# Reshaping an antibody against the ribonuclease P protein

The target was the ribonuclease P protein component of *Staphylococcus aureus*.

Target sequence: MLLEKAYRIKKNADFQRIYKKGHSVANRQFVVYTCNNKEIDHFRLGISVSKKLGNAVLRNKIKRAIRENFKVHKSHILAKDIIVIARQPAKDMTTLQIQNSLEHVLKIAKVFNKKIK

Starting antibody Fv, numbered sequentially along each chain: VH: QVKLQQSGAEFVKAGASVKLSCKTSGYDIEYLEIHWVKQSPGQGLEWIGEIMMKYGMTNYNQKFKGKATLTVDKSSSTAYMHLNSLTSEDSAVYYCTSMLGEFDSWGQGTTVTVSS VL: DIELTQSPLSLPVSLGDQASISCTSSQSLENSDGGTYFHWYLQKPGQSPKLLIYTVSNRASGVPDRFSGSGSGTDFTLKISRVEAADLGIYFCSQSLNRIVTFGGGTKLEIK

Folding the sequences together gives this model.
Amino acid sequence: MLLEKAYRIKKNADFQRIYKKGHSVANRQFVVYTCNNKEIDHFRLGISVSKKLGNAVLRNKIKRAIRENFKVHKSHILAKDIIVIARQPAKDMTTLQIQNSLEHVLKIAKVFNKKIK
Amino acid sequence: QVKLQQSGAEFVKAGASVKLSCKTSGYDIEYLEIHWVKQSPGQGLEWIGEIMMKYGMTNYNQKFKGKATLTVDKSSSTAYMHLNSLTSEDSAVYYCTSMLGEFDSWGQGTTVTVSS
Amino acid sequence: DIELTQSPLSLPVSLGDQASISCTSSQSLENSDGGTYFHWYLQKPGQSPKLLIYTVSNRASGVPDRFSGSGSGTDFTLKISRVEAADLGIYFCSQSLNRIVTFGGGTKLEIK
């Protein structure tokens, strides 16, 4: 299940702006950049999974798990630009472990407007 | 774990330039932001600026614009800081650091000594 | 520029005592995104600085739970519940709001 196109960060210039002006937090498995964006009324998600992390099947598994997490929490995520970067330890995780790690780091990043379970 | 290895001590004359290096190794190094910090003798820490390894984007402390230039060499995973027009005020220990949340790493520091 | 003022500049203690270090910012460090970008570092003698606490109250990896950070807005505190010899050194507060980093002047924790 994919997020709508309006929820995606696709342009390289948008990634560069967020990296330059945003703030980052991390846990062992993920780095999260957040940046305010006055032009949006809902979040936009960018995902970065390095080719060095694994093959296309593994990278797509991780990307899909990240997108599913944001889809599940769609109504609880603040209207920000958000980039999720997978770190090397994410390659060995199950989908459930990825979901738990994402929820942890996204809480630290303060992107939720309500407590999630 | 990210490890940061800095170049050796520099002894230079006033008016000269110096280029310091910070070699990165470990996981996920292309997404690192490498920060540079100055520590003068008997003084606190001053942030000089940062560079992102992947895109080479920089952000500088205004005080150090024109003094410091940050670059990266992606092929060697090395960040560089060039200091120009050195004076005795530039004599300090210079650190590179990742400042990456709970997993920040600091290099061992490079001492720069500027003689008149 | 956001200025950080630490107090005290020198903090003599006996081993086993509780220690408390304050840091005051010239402006609020609470970002419009809800984050508070305030941090604590320790520099032990002859060593590089090391992160202790990030985003006010989160301990860095390997930092014992006797270290705790608290605060909001402009006023922040680091507490050490039982000082050990390994805790001696210079403590720096730091802020990273809007991608501009500044440091406090430092607090030297030393034995009485």

All structures and effects on binding here were computational calls from a model's assessment of the interface, and none was measured.

## Around target Y19 and the light-chain loops

In the first trial, with heavy-chain Y55F, M57S and E102K, predicted binding came out far weaker than for the starting sequence. In CDR-H2, Y55 had hydrogen-bonded to target N12 and, like M57, rested against target Q16 and Y19. The replacements removed a hydroxyl, shortened a packing side chain and reversed a charge near target R28. Any could have mattered, and no reliable pose emerged.

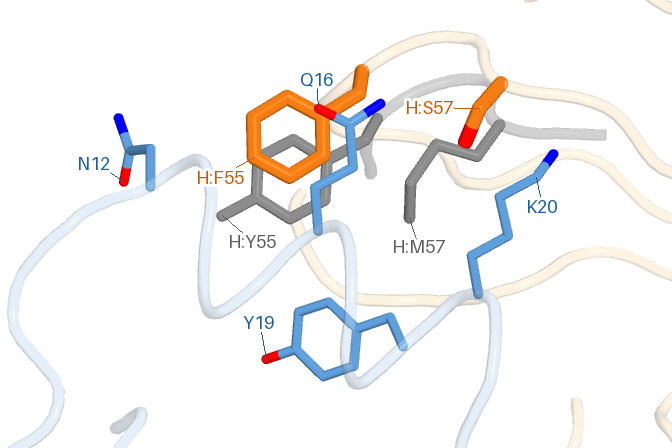
Heavy-chain Y55F and M57S near target N12, Q16, Y19 and K20, with old side chains gray, new ones orange and target residues blue. Here and below, any dashes link polar atoms that lie close in one sampled model; the text counts only contacts that most of the models share.

In the model, heavy-chain D28E with light-chain R99Y appeared to leave the antibody much worse at binding. D28 had formed a salt bridge with target R87, while R99 had hydrogen-bonded to the target backbone at Y19, K20 and G22. Glutamate reaches farther than aspartate, and tyrosine lacks arginine's spread of donors, but the pose was too uncertain to blame either.

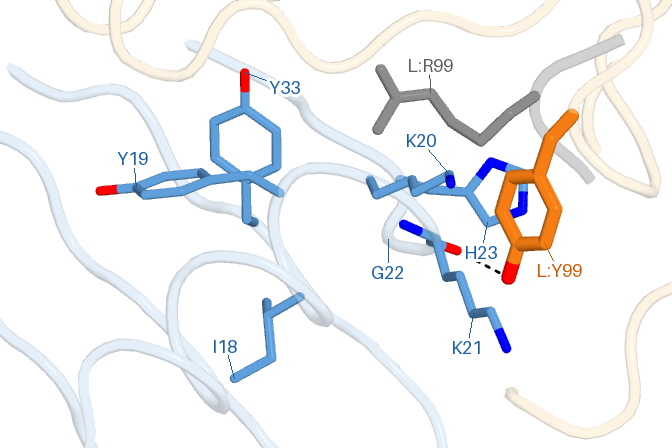
Light-chain R99Y beside target Y19, K20, K21 and G22.

Heavy-chain E33R alone had no net effect on predicted binding. This CDR-H1 position traded a hydrogen bond with target Y33 for one with the backbone of target Y19. The pose shifted, adding backbone bonds elsewhere but breaking the salt bridge to target R87, so gains and losses may have cancelled.

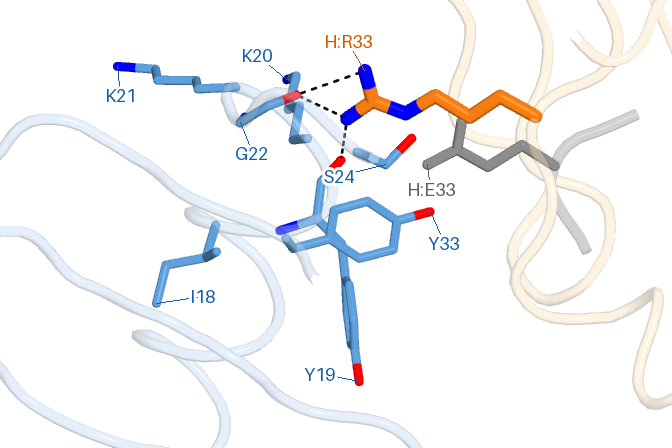
Heavy-chain E33R near target Y19 and Y33.

With light-chain D33Y, computed binding fell far below that of the parent sequence, still the starting design. The CDR-L1 aspartate had lain against target K80 and bonded to it through the backbone. No dependable pose remained, but a bulky, neutral ring plausibly suited this spot beside a lysine less well than a small acid.

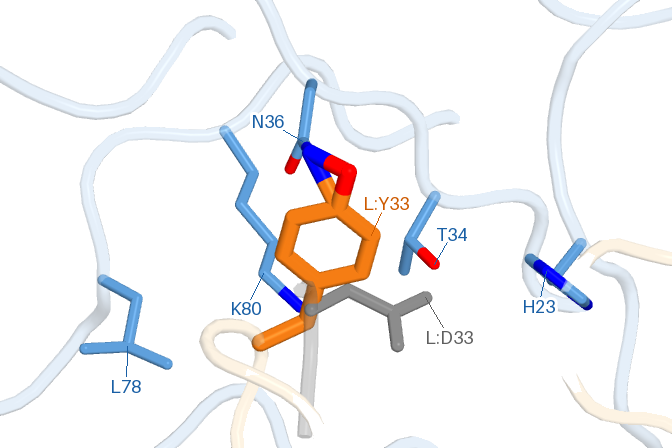
Light-chain D33Y near target L78 and K80.

Heavy-chain M57Q and F103L with light-chain S32E appeared to make the modelled antibody a worse binder. M57 had contacted target Q16 and Y19, F103 in CDR-H3 had leaned on target N27 and R28, and S32 had hydrogen-bonded to target N36. The model could not place this variant convincingly, leaving the cause open.

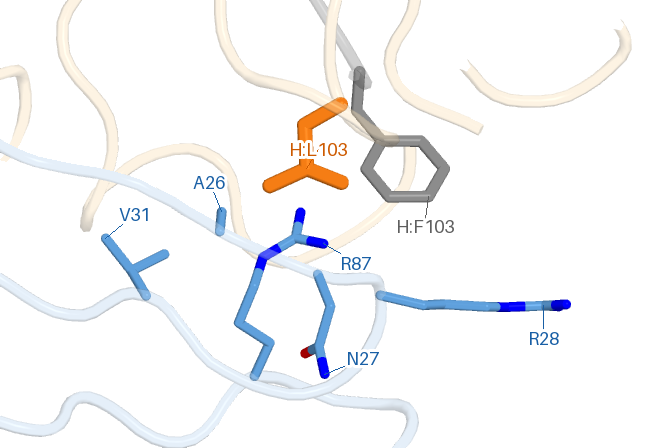
Heavy-chain F103L near target A26, N27, R28 and R87.

Next came heavy-chain E33R and M57Q with light-chain G35P, and predicted binding improved. R33 again reached the backbone of target Y19, while Q57 bonded to the backbone of target Q16, something methionine's side chain cannot readily do, and lay against target K20. P35 put a ring against target A109 and K110, where glycine had offered almost no surface, and may have stiffened CDR-L1. Although the salt bridge to target R87 was lost, the combination became the parent sequence, with no replacement individually credited.

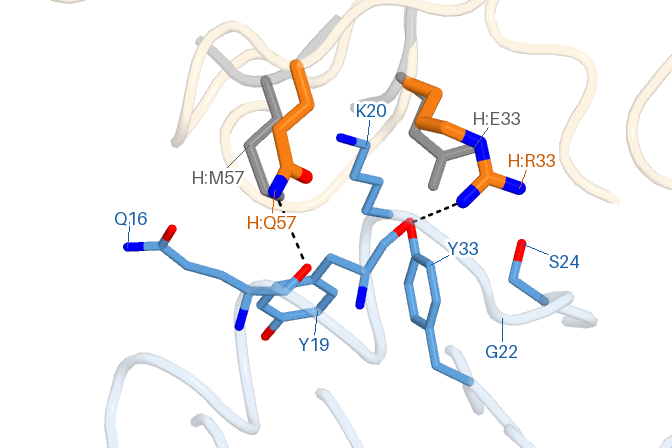
Heavy-chain E33R and M57Q near target Q16, Y19, K20 and Y33.

## Target H23 and the edges of the interface

With heavy-chain L32T and light-chain S32G and Y37T, binding was predicted to be weaker than for the new parent sequence. Neither position 32 had been in steady contact, but Y37 had rested on target H23, which the shorter threonine only grazed. Light-chain contacts with target G22, K80 and K110 also weakened, suggesting a loosened grip that the returning salt bridge to target R87 did not offset.

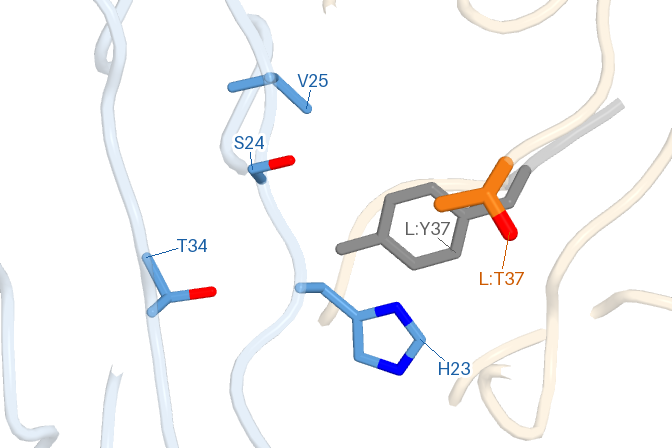
Light-chain Y37T near target H23, S24 and V25.

Light-chain N58L and L97F seemed to leave modelled binding no better or worse. L58 in CDR-L2 gained a hydrophobic contact with target I108, while F97 in CDR-L3 only skimmed target H23, as leucine had. Heavy-chain E102 lost its contact with target N27, and the added nonpolar surface brought no evident benefit.

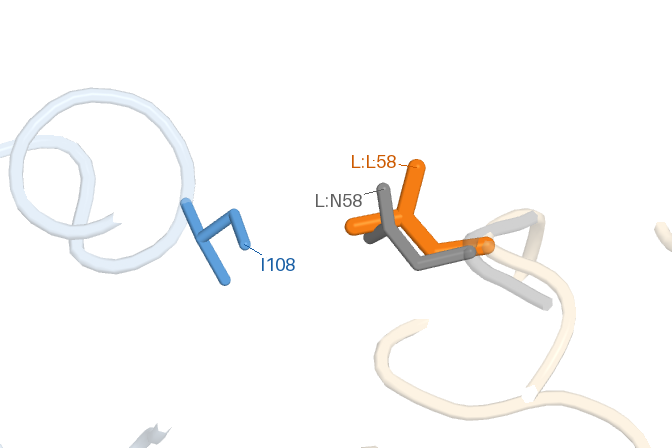
Light-chain N58L beside target I108.

Combining heavy-chain Y27A with light-chain L97H and R99Q produced no net change in computed binding. Alanine gave up tyrosine's contact with target Q88, while H97 made a backbone hydrogen bond to target H23. Q99 lost arginine's bond to the target K20 backbone but kept the one to G22 and added one to H23, suggesting that a neutral donor could serve here.

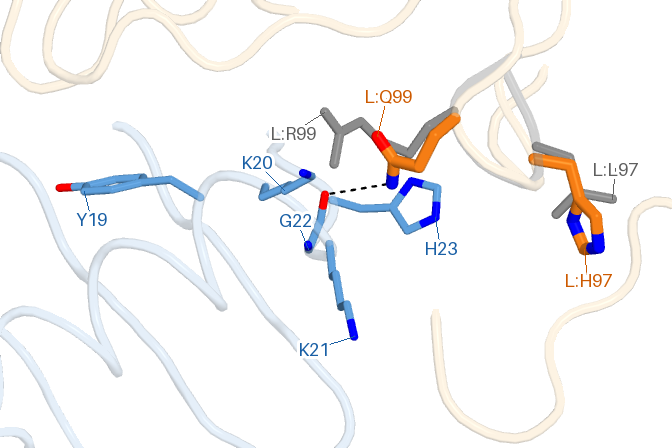
Light-chain R99Q and L97H near target K20, G22 and H23.

With heavy-chain Y27Q and E102D, expected binding was about equal to that of the parent sequence. Glutamine stayed against target Q88 and added a hydrogen bond, whereas the shorter aspartate drew back from target N27. Position 27 apparently did not require an aromatic ring.

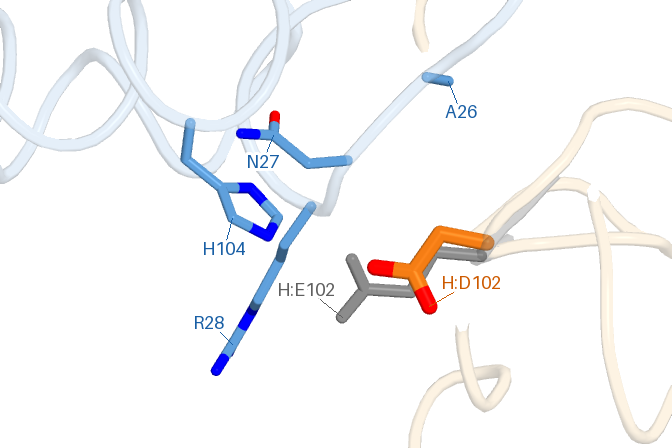
Heavy-chain E102D near target A26, N27 and R28.

## Target Y19, Y33 and the strand through A26

In the model, heavy-chain M52F left the antibody better at binding. Methionine had contacted target Y19, and phenylalanine spanned both Y19 and target Y33. Heavy-chain R33 also settled against target Y33. A broad, rigid ring probably fitted these tyrosines better than a flexible chain, and this single replacement joined the parent sequence.

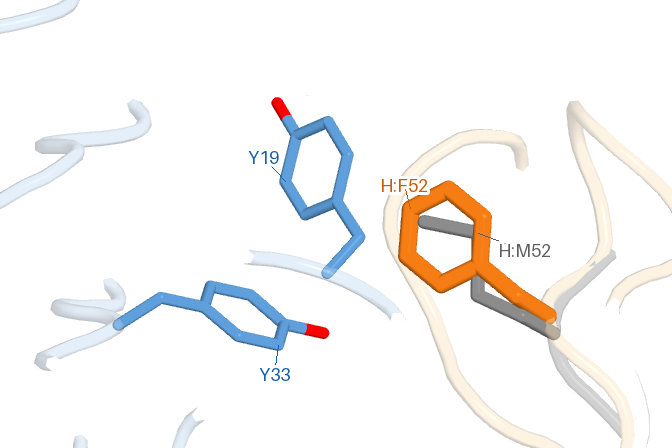
Heavy-chain M52F beside target Y19 and Y33.

Heavy-chain Y31S and R33F with light-chain L97V impaired predicted binding. Y31 had covered target Y19, S48 and I85 and made a backbone bond to target Y33. Serine kept only a contact with I85 and a hydrogen bond to S48. F33 touched both target tyrosines but could not replace arginine's bonds to the target backbone at Y19 and G22, and V97 lost a backbone bond to target H23. Reduced packing and lost hydrogen bonds may both have contributed.

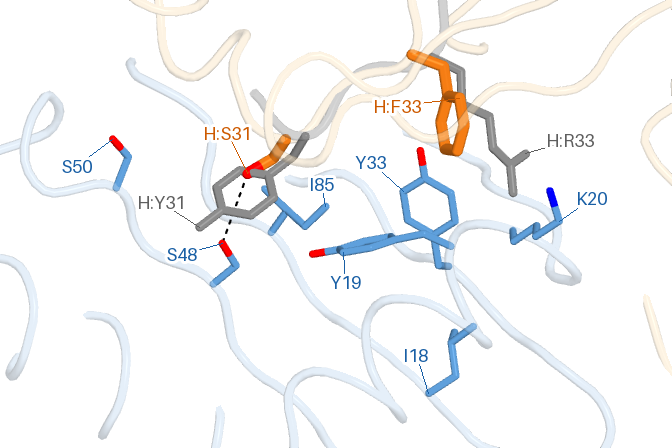
Heavy-chain R33F and Y31S near target Y19, Y33, S48 and I85.

With heavy-chain G101S and F103L, computed binding came out stronger. Glycine had made no steady contact, whereas serine nestled against target A26 and hydrogen-bonded to its backbone. Leucine left target N27 and R28 for A26 while staying on R87, and heavy-chain L100 gained target S24. CDR-H3 thus seemed to sit more snugly along this strand, and both replacements entered the parent sequence.

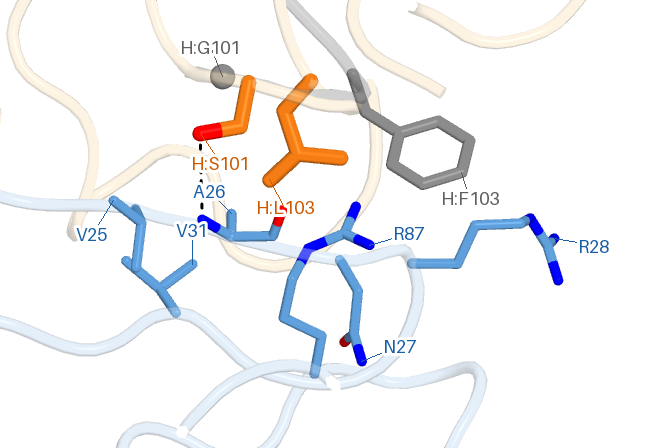
Heavy-chain F103L and G101S near target A26, N27, R28 and R87.

Heavy-chain E30F and R33H appeared to make little difference to modelled binding. E30 had no steady partner, and phenylalanine merely brushed target K52. Histidine kept the bond to the target Y19 backbone and exchanged the G22 bond for one to target Y33, which may explain why it was tolerated.

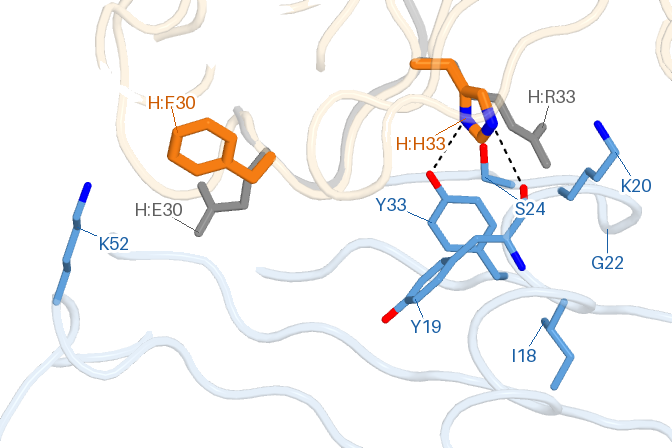
Heavy-chain R33H and E30F near target Y19, G22, Y33 and K52.

Heavy-chain S101T with light-chain G34D had no net effect on expected binding. Threonine preserved the bond to the target A26 backbone and leaned on target V25, while aspartate formed a salt bridge with target K80. The contacts did not explain why these additions brought no gain.

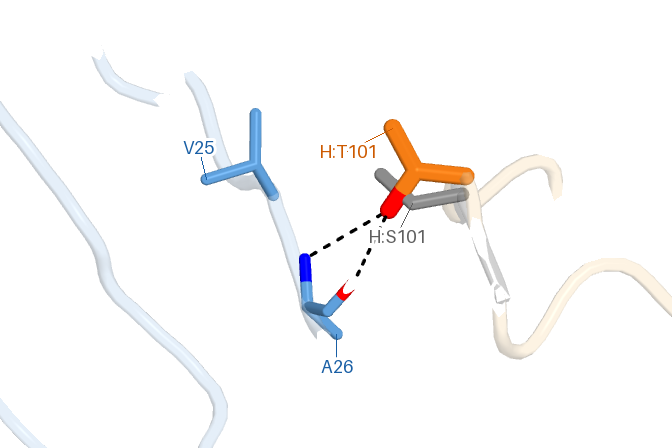
Heavy-chain S101T beside target V25 and A26.

## What this target wants

The best design carried heavy-chain E33R, M52F, M57Q, G101S and F103L with light-chain G35P. It had a confident modelled interface and was predicted to bind far better than the start.

Final sequence: VH: QVKLQQSGAEFVKAGASVKLSCKTSGYDIEYLRIHWVKQSPGQGLEWIGEIFMKYGQTNYNQKFKGKATLTVDKSSSTAYMHLNSLTSEDSAVYYCTSMLSELDSWGQGTTVTVSS VL: DIELTQSPLSLPVSLGDQASISCTSSQSLENSDGPTYFHWYLQKPGQSPKLLIYTVSNRASGVPDRFSGSGSGTDFTLKISRVEAADLGIYFCSQSLNRIVTFGGGTKLEIK

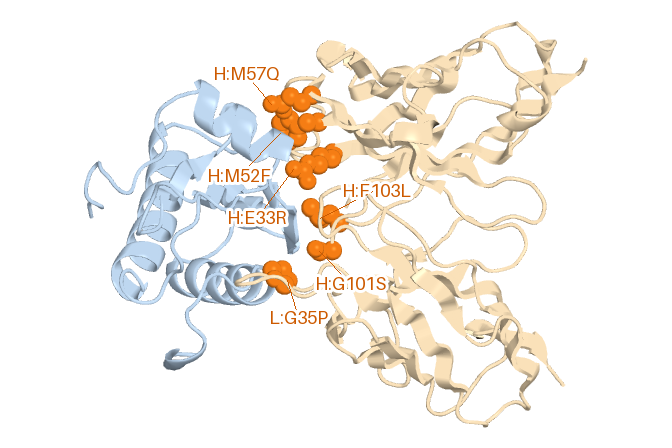
The final complex, with the target pale blue, the antibody pale orange and side chains that differ from the start as orange spheres.

The predictions favored aromatic packing around target Y19, most clearly from heavy-chain F52, alongside heavy-chain Y31 and Y55. They also favored side chains able to hydrogen-bond to the target backbone: arginine or histidine at heavy-chain 33, glutamine at heavy-chain 57, serine or threonine at heavy-chain 101, and arginine or glutamine at light-chain 99. Heavy-chain L100 and L103 supplied aliphatic packing around target A26, while light-chain Y37, P35 and D33 held target H23, A109 and K80, respectively. Most of these preferences came from combined replacements and remained tentative.

The clearest thing to avoid was tyrosine in place of light-chain D33. Variants that shrank heavy-chain Y31 or light-chain Y37, or put rings unable to make the same backbone bonds at heavy-chain 33 or light-chain 99, also fared worse in the model, though always alongside other changes. Extra contacts at the edges, even a salt bridge, did not by themselves guarantee better predicted binding.